Engineer: How does a small protein grip loops that expose greasy side chains right beside charged ones? Covering the first sheds water favorably, while burying the second without a partner is costly. That is the problem on this thioredoxin-dependent peroxiredoxin from Aureispira.

The target sequence: MEIGDQLPAFSLRNQNNELITSQDWIGSPVVIYFYPSDYTRICTAQACSFRNRFNDFESLDVRIIGISHNSVASHRKFATEYQLPFDILSDEKDEVRQLFAVPKGVFGLLSGRVTYIFDAKGKLIKHYQADFKAKEHIVKALDVVKTLI

The starting 77-residue minibinder: QPLTPQEREYKMDLEDMQDDPDGEEFYEAFRNDPRTMRRFKSMSYREQLRFFYEHWLEYLRRRGRSLAARRRRRRAQ

A model of the two together, with the target as the first chain:
Amino acid sequence: MEIGDQLPAFSLRNQNNELITSQDWIGSPVVIYFYPSDYTRICTAQACSFRNRFNDFESLDVRIIGISHNSVASHRKFATEYQLPFDILSDEKDEVRQLFAVPKGVFGLLSGRVTYIFDAKGKLIKHYQADFKAKEHIVKALDVVKTLI
Amino acid sequence: QPLTPQEREYKMDLEDMQDDPDGEEFYEAFRNDPRTMRRFKSMSYREQLRFFYEHWLEYLRRRGRSLAARRRRRRAQ
Repeated sequence: MEIGDQLPAFSLRNQNNELITSQDWIGSPVVIYFYPSDYTRICTAQACSFRNRFNDFESLDVRIIGISHNSVASHRKFATEYQLPFDILSDEKDEVRQLFAVPKGVFGLLSGRVTYIFDAKGKLIKHYQADFKAKEHIVKALDVVKTLI
Repeated sequence: QPLTPQEREYKMDLEDMQDDPDGEEFYEAFRNDPRTMRRFKSMSYREQLRFFYEHWLEYLRRRGRSLAARRRRRRAQ
């Protein structure tokens, strides 16, 4: 995806098996982060960093969405264990990851870790890729959404 | 062509590298070595997978570490 691209239309199930539809997010900014897998050290650190700053995003009317290939059941356990207050969506067939054309990480050898920020009109205004810098994804997202005020 | 069982094991060990406390330092050292990167970029995906894996093993070996404990934890899950 490139800056200015429209938020793709898709539907995925969250950790509570509720159907979440991307078109319902139009009207507020959304931070969507793709991560490789539940329970790894870096994925856990990233999820916890978004949780720890959740009130900052919420106060700016910004939605946080995580997406990985893990099952609804895995996401339920992960979100319960780490008390995640935002939706994590199950993309078991990588269909939404492909729809976003999410670049691979670690020289193309592994699934990429990428955060996308869309404005209230659903236009991509920022993306950030870093395979190992979990907290930087949150910092970059906050820096961008604060400019939308 | 599908990955061989050995190549799948390399990929699993590299996924575990992302979870390893030394993984980021290794990645940065690898990508900041221009001669290694030039050679790496000339390889096919399968060659790259093995080459990167072998460098990760050597990095661990120099630090008195191995993948054995990590593989045991993965298989016990």

Analyst: All structures and binding changes here are computed, not measured. Substitutions are in the binder, and the residues they touch are the target's. Each variant is compared with the baseline, the best design so far.

Engineer: Consider methionine in place of Asp16 in helix 1 and arginine in place of Ala68 in helix 5, neither in steady contact. Does that raise, lower, or preserve binding?

Analyst: It is predicted to preserve it. Neither new side chain finds a steady partner, and the baseline stays.

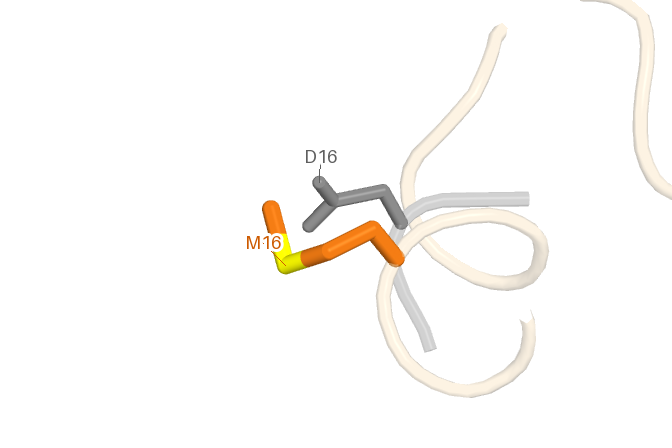
Methionine in place of Asp16, with no target residue near enough to draw; close-ups show old side chains gray, new ones orange and target residues blue. Each close-up shows one of several predicted models, with close polar atoms joined by dashes; only those that persist from model to model count as bonds in the text.

Engineer: Met17 packs against Phe132, as does Glu24 in helix 2, which also forms a salt bridge with Lys133. How would tryptophan at 17 and lysine at 24 change the interaction?

Analyst: They are expected to weaken it greatly, and no reliable bound arrangement emerges. Charge repulsion from Lys133 or tryptophan's bulk could be responsible.

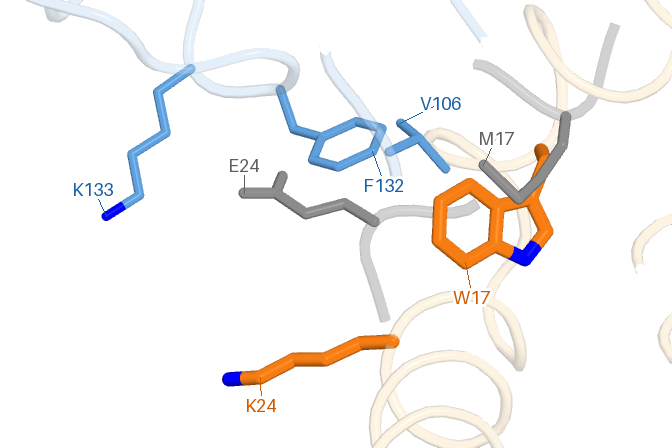
Tryptophan at 17 and lysine at 24, with target Val106, Phe132 and Lys133.

Engineer: Lys11 in helix 1 rests on Leu110. Would glutamate in its place mature affinity?

Analyst: No, predicted affinity erodes, and the binder's placement becomes uncertain. Perhaps lysine's longer hydrocarbon stem suits leucine better.

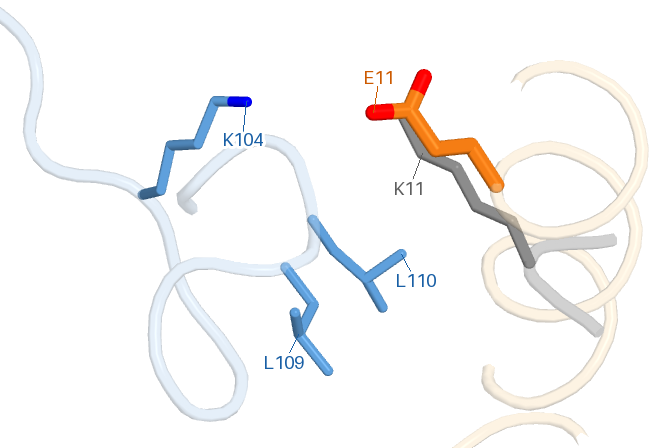
Glutamate in place of Lys11, with target Lys104, Leu109 and Leu110.

Engineer: Consider tyrosine in place of Phe52, which lies against Val106, Phe107 and Leu109 from helix 4. Does binding rise, fall, or hold?

Analyst: Predicted binding rises, and this becomes the baseline. The ring keeps the same hydrophobic partners, so the contacts don't explain the hydroxyl's benefit.

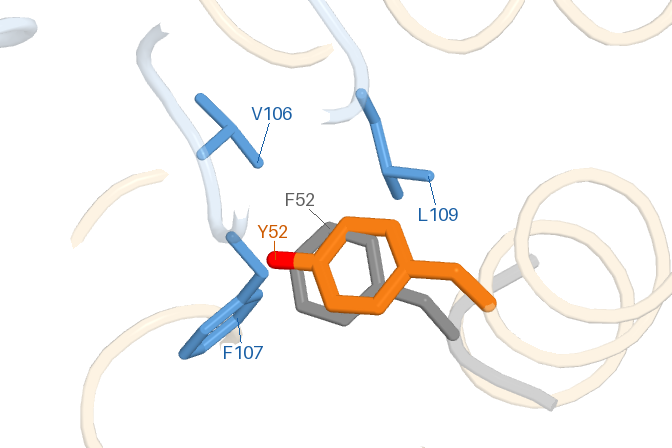
Tyrosine in place of Phe52, with target Val106, Phe107 and Leu109.

Engineer: How would aspartate in place of Glu24, the partner of Phe132 and Lys133, change the interaction?

Analyst: It would weaken the modelled interaction. The salt bridge disappears and Phe132 is only grazed, though binder Glu15 gains contact with Leu110. The charge is unchanged, so reach probably matters.

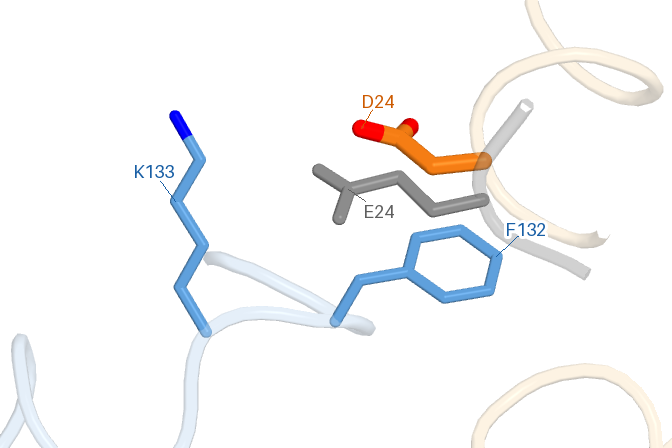
Aspartate in place of Glu24, with target Phe132 and Lys133.

Engineer: At the end of helix 1, Gln18 touches Phe132, while Asp19 packs on Thr40 and Arg41 and hydrogen-bonds with the latter. Would phenylalanine at 18 and histidine at 19 mature affinity?

Analyst: No, predicted affinity stays flat. Phe18 spreads across a patch including Pro36, Ile42, Leu110 and Phe132 and makes backbone hydrogen bonds with Arg41 and Ile42, but His19 keeps only Thr40. Gains and losses may cancel. Neither substitution is kept.

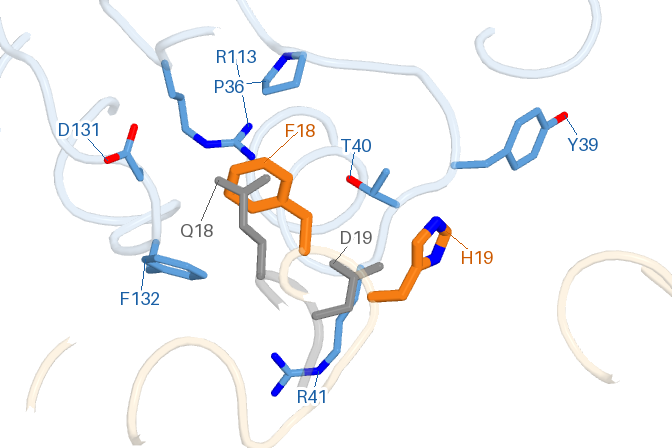
Phenylalanine at 18 and histidine at 19, with target residues including Thr40, Arg41 and Phe132.

Engineer: Consider leucine in place of the salt-bridging Glu24, and phenylalanine in place of Tyr45, which packs on Leu109 from helix 4 and hydrogen-bonds to its backbone. What happens to binding?

Analyst: The prediction is lower binding. Both keep their packing but lose their polar bonds, and binder Lys11 ends up near the like-charged Lys104. Any of these could contribute.

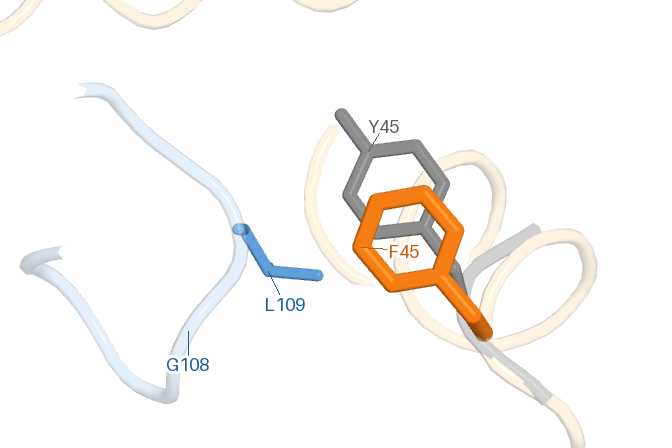
Phenylalanine in place of Tyr45, with target Gly108 and Leu109.

Engineer: Leu14 in helix 1 just brushes Leu110, and Tyr52 covers Val106, Phe107 and Leu109. How would glutamate at 14 and phenylalanine at 52 change the interaction?

Analyst: They are predicted to weaken it sharply, leaving no dependable pose. Phe52 alone merely restores the starting design, so Glu14 probably adds harm by putting charge beside a greasy surface.

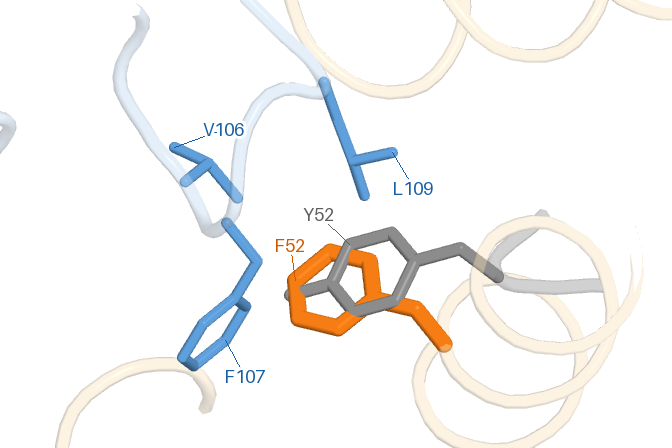
Phenylalanine in place of Tyr52, with target Val106, Phe107 and Leu109.

Engineer: Would glycine in place of Asp19, which sits on Thr40 and hydrogen-bonds with Arg41, mature affinity?

Analyst: Yes, predicted affinity matures, and Gly19 joins the baseline. It only skims Arg41 and Ile42, but binder Asp16 gains a salt bridge with Arg41, and binder Gln18 a hydrogen bond to the Asp131 backbone. Removing the side chain may let its neighbors settle closer.

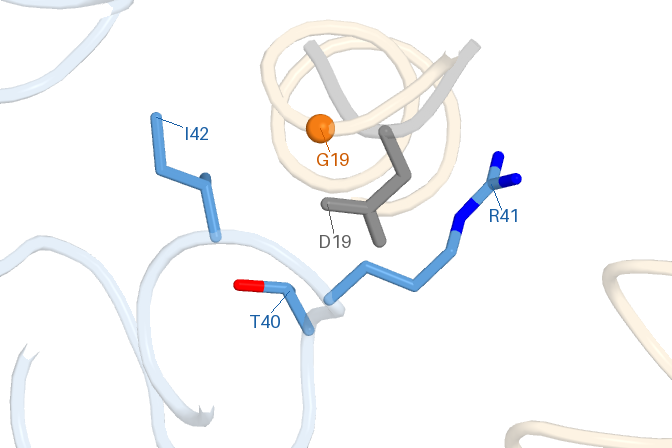
Glycine in place of Asp19, with target Thr40, Arg41 and Ile42.

Engineer: Consider tyrosine in place of Arg70 in helix 5, which lies against Arg41 despite their like charges. Does that raise, lower, or preserve binding?

Analyst: It lowers predicted binding. Tyrosine still packs on Arg41, while binder Gln18 loses Leu110. Relieving repulsion might have helped, and the contacts don't clearly explain the decline.

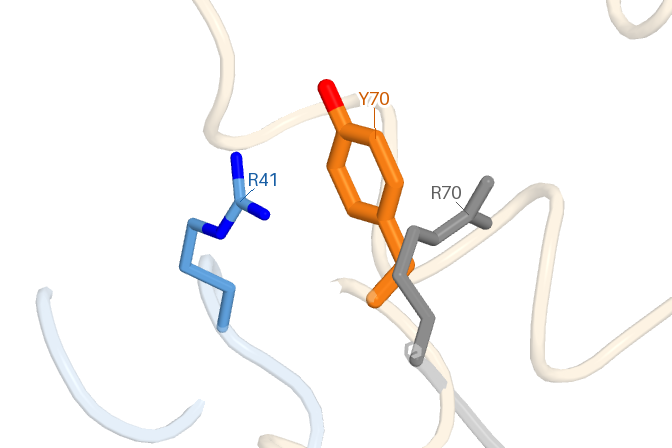
Tyrosine in place of Arg70, with target Arg41.

Engineer: Gln18 now touches Ile42, Leu110, Asp131 and Phe132, and bonds to the Asp131 backbone. How would tryptophan there change the interaction?

Analyst: It is expected to weaken it severely. The ring adds Pro36 and Val106, but the hydrogen bond goes, as does binder Asp16's salt bridge. Phenylalanine was tolerated alongside His19, so tryptophan may be too large, or a ring may fit this baseline poorly.

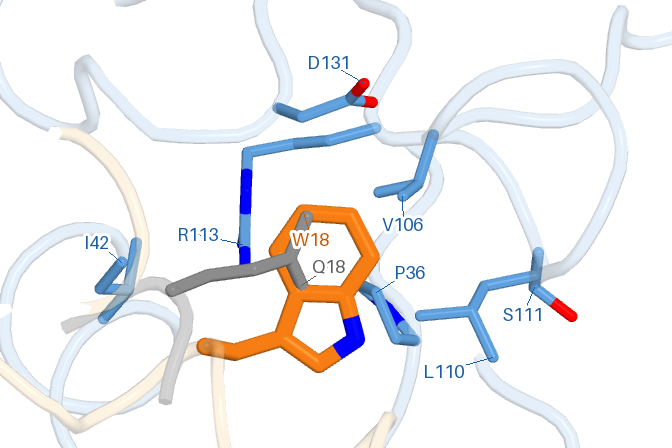
Tryptophan in place of Gln18, with target residues including Pro36, Leu110 and Asp131.

Engineer: In helix 2, Glu24 pairs with Lys133 and Arg31 leans on Phe107. Would proline at 24 and phenylalanine at 31 mature affinity?

Analyst: No, computed affinity erodes. Phe31 touches Val106 and Phe107, but Pro24 has no salt bridge and scarcely reaches Phe132. Binder Phe30 and Tyr52 lose Phe107, and Gln18 loses its hydrogen bond. Either substitution might disturb the helix's fit.

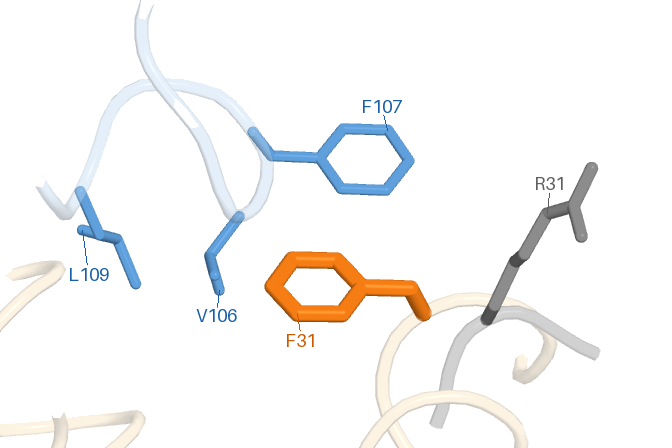
Phenylalanine in place of Arg31, with target Val106, Phe107 and Leu109.

Engineer: Consider leucine in place of Glu15, which packs on Pro36 and Leu110, and asparagine in place of Ser44, a loop residue without steady contact. Does binding rise, fall, or hold?

Analyst: It rises in the prediction, and both are carried forward. Leu15 keeps those partners and Asn44 finds none, while binder Gln18 loses Leu110 but gains a hydrogen bond to Arg113. Matching a nonpolar surface with leucine is the likelier cause, though it isn't isolated.

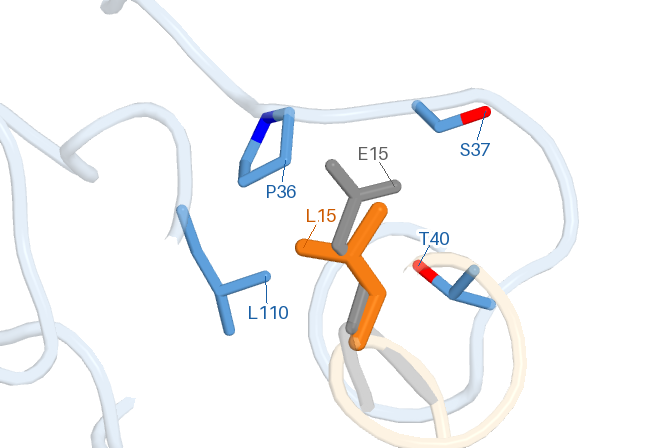
Leucine in place of Glu15, with target Pro36, Ser37, Thr40 and Leu110.

Engineer: Met17 now lightly touches Arg41 and Phe132, and Gln48 in helix 4 grazes Leu109. How would tyrosine at 17 and tryptophan at 48 change the interaction?

Analyst: They would greatly weaken the modelled interaction. Tyr17 packs on Val106 and Phe132, and Trp48 on Leu109, so added contact doesn't account for it. The rings may crowd the interface.

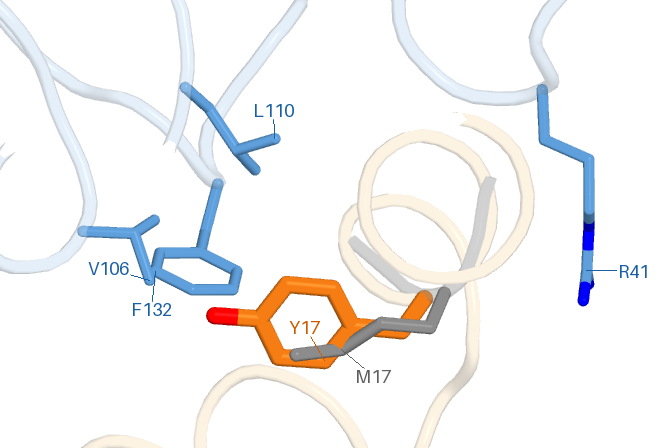
Tyrosine in place of Met17, with target Arg41, Val106, Leu110 and Phe132.

Engineer: Phe51 and Tyr53 in helix 4 have no steady target contact. Would leucine at 51 and histidine at 53 mature affinity?

Analyst: Yes, predicted affinity matures, and both enter the baseline. Neither engages the target. Binder Gln18 regains Leu110, while Asp16 loses its hold on Arg41. The contacts leave the gain unexplained, though the binder's own packing may shift.

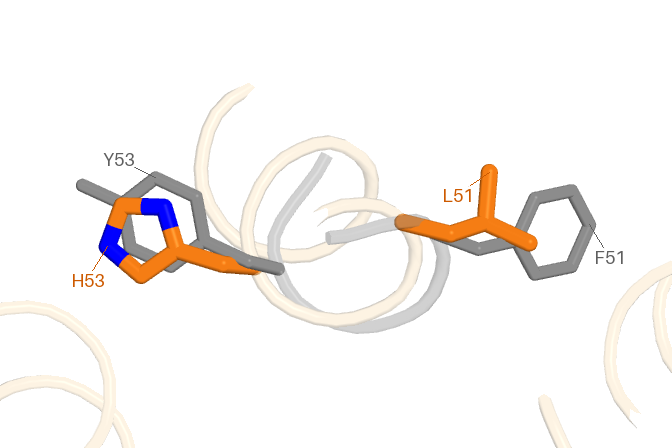
Leucine at 51 and histidine at 53, with no target residue near enough to draw.

Engineer: Consider glutamate in place of Gln48, at the edge of Leu109. Does it raise, lower, or preserve binding?

Analyst: It lowers predicted binding steeply. Glu48 only brushes Phe107 and Leu109. Its shape is nearly unchanged, which suggests a cost for unpaired charge beside hydrophobic residues.

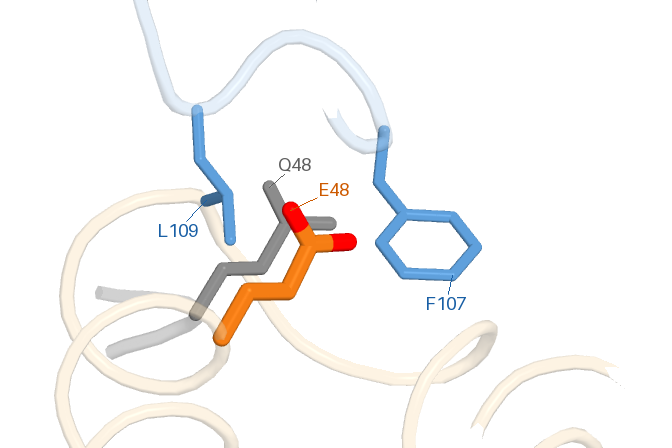
Glutamate in place of Gln48, with target Phe107 and Leu109.

Engineer: Which design comes out best overall?

Analyst: The one carrying Leu15, Gly19, Asn44, Leu51, Tyr52 and His53. It is predicted to bind far better than the start, with a confidently modelled interface.

Its sequence: QPLTPQEREYKMDLLDMQGDPDGEEFYEAFRNDPRTMRRFKSMNYREQLRLYHEHWLEYLRRRGRSLAARRRRRRAQ

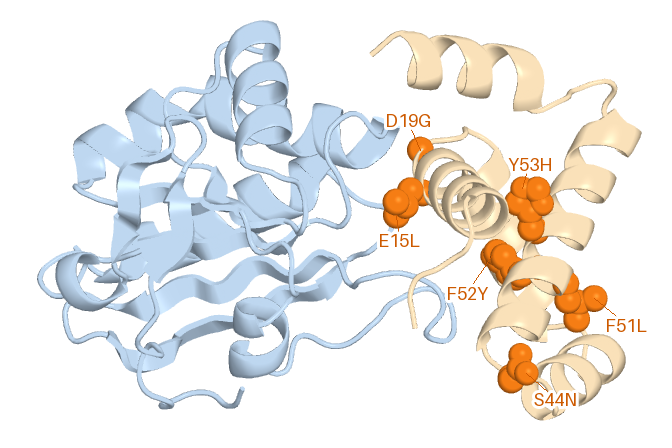
The final complex, with the target pale blue, the binder pale orange and side chains that differ from the start as orange spheres.

Engineer: What does this target want from a binder?

Analyst: The predictions favor a hydrophobic cradle for target Val106, Phe107 and Leu109, built from binder Tyr27, Phe30, Met37, Phe40, Tyr45 and Tyr52, with tyrosine preferred over phenylalanine at 52. Target Leu110 is covered by the stem of binder Lys11 and by leucines at 14 and 15.

They also favor well-placed polar groups: glutamine at 18 for target Arg113 and the Asp131 backbone, and glutamate at 24, long enough to reach target Lys133 while packing on Phe132. Glycine suits 19, where the backbone bonds to target Arg41, and arginine beats tyrosine at 70.

They disfavor glutamate at 11, 48 and probably 14, tryptophan at 18, and possibly large rings at 17, which were only tried in pairs. Touching more of this target does not by itself improve predicted binding.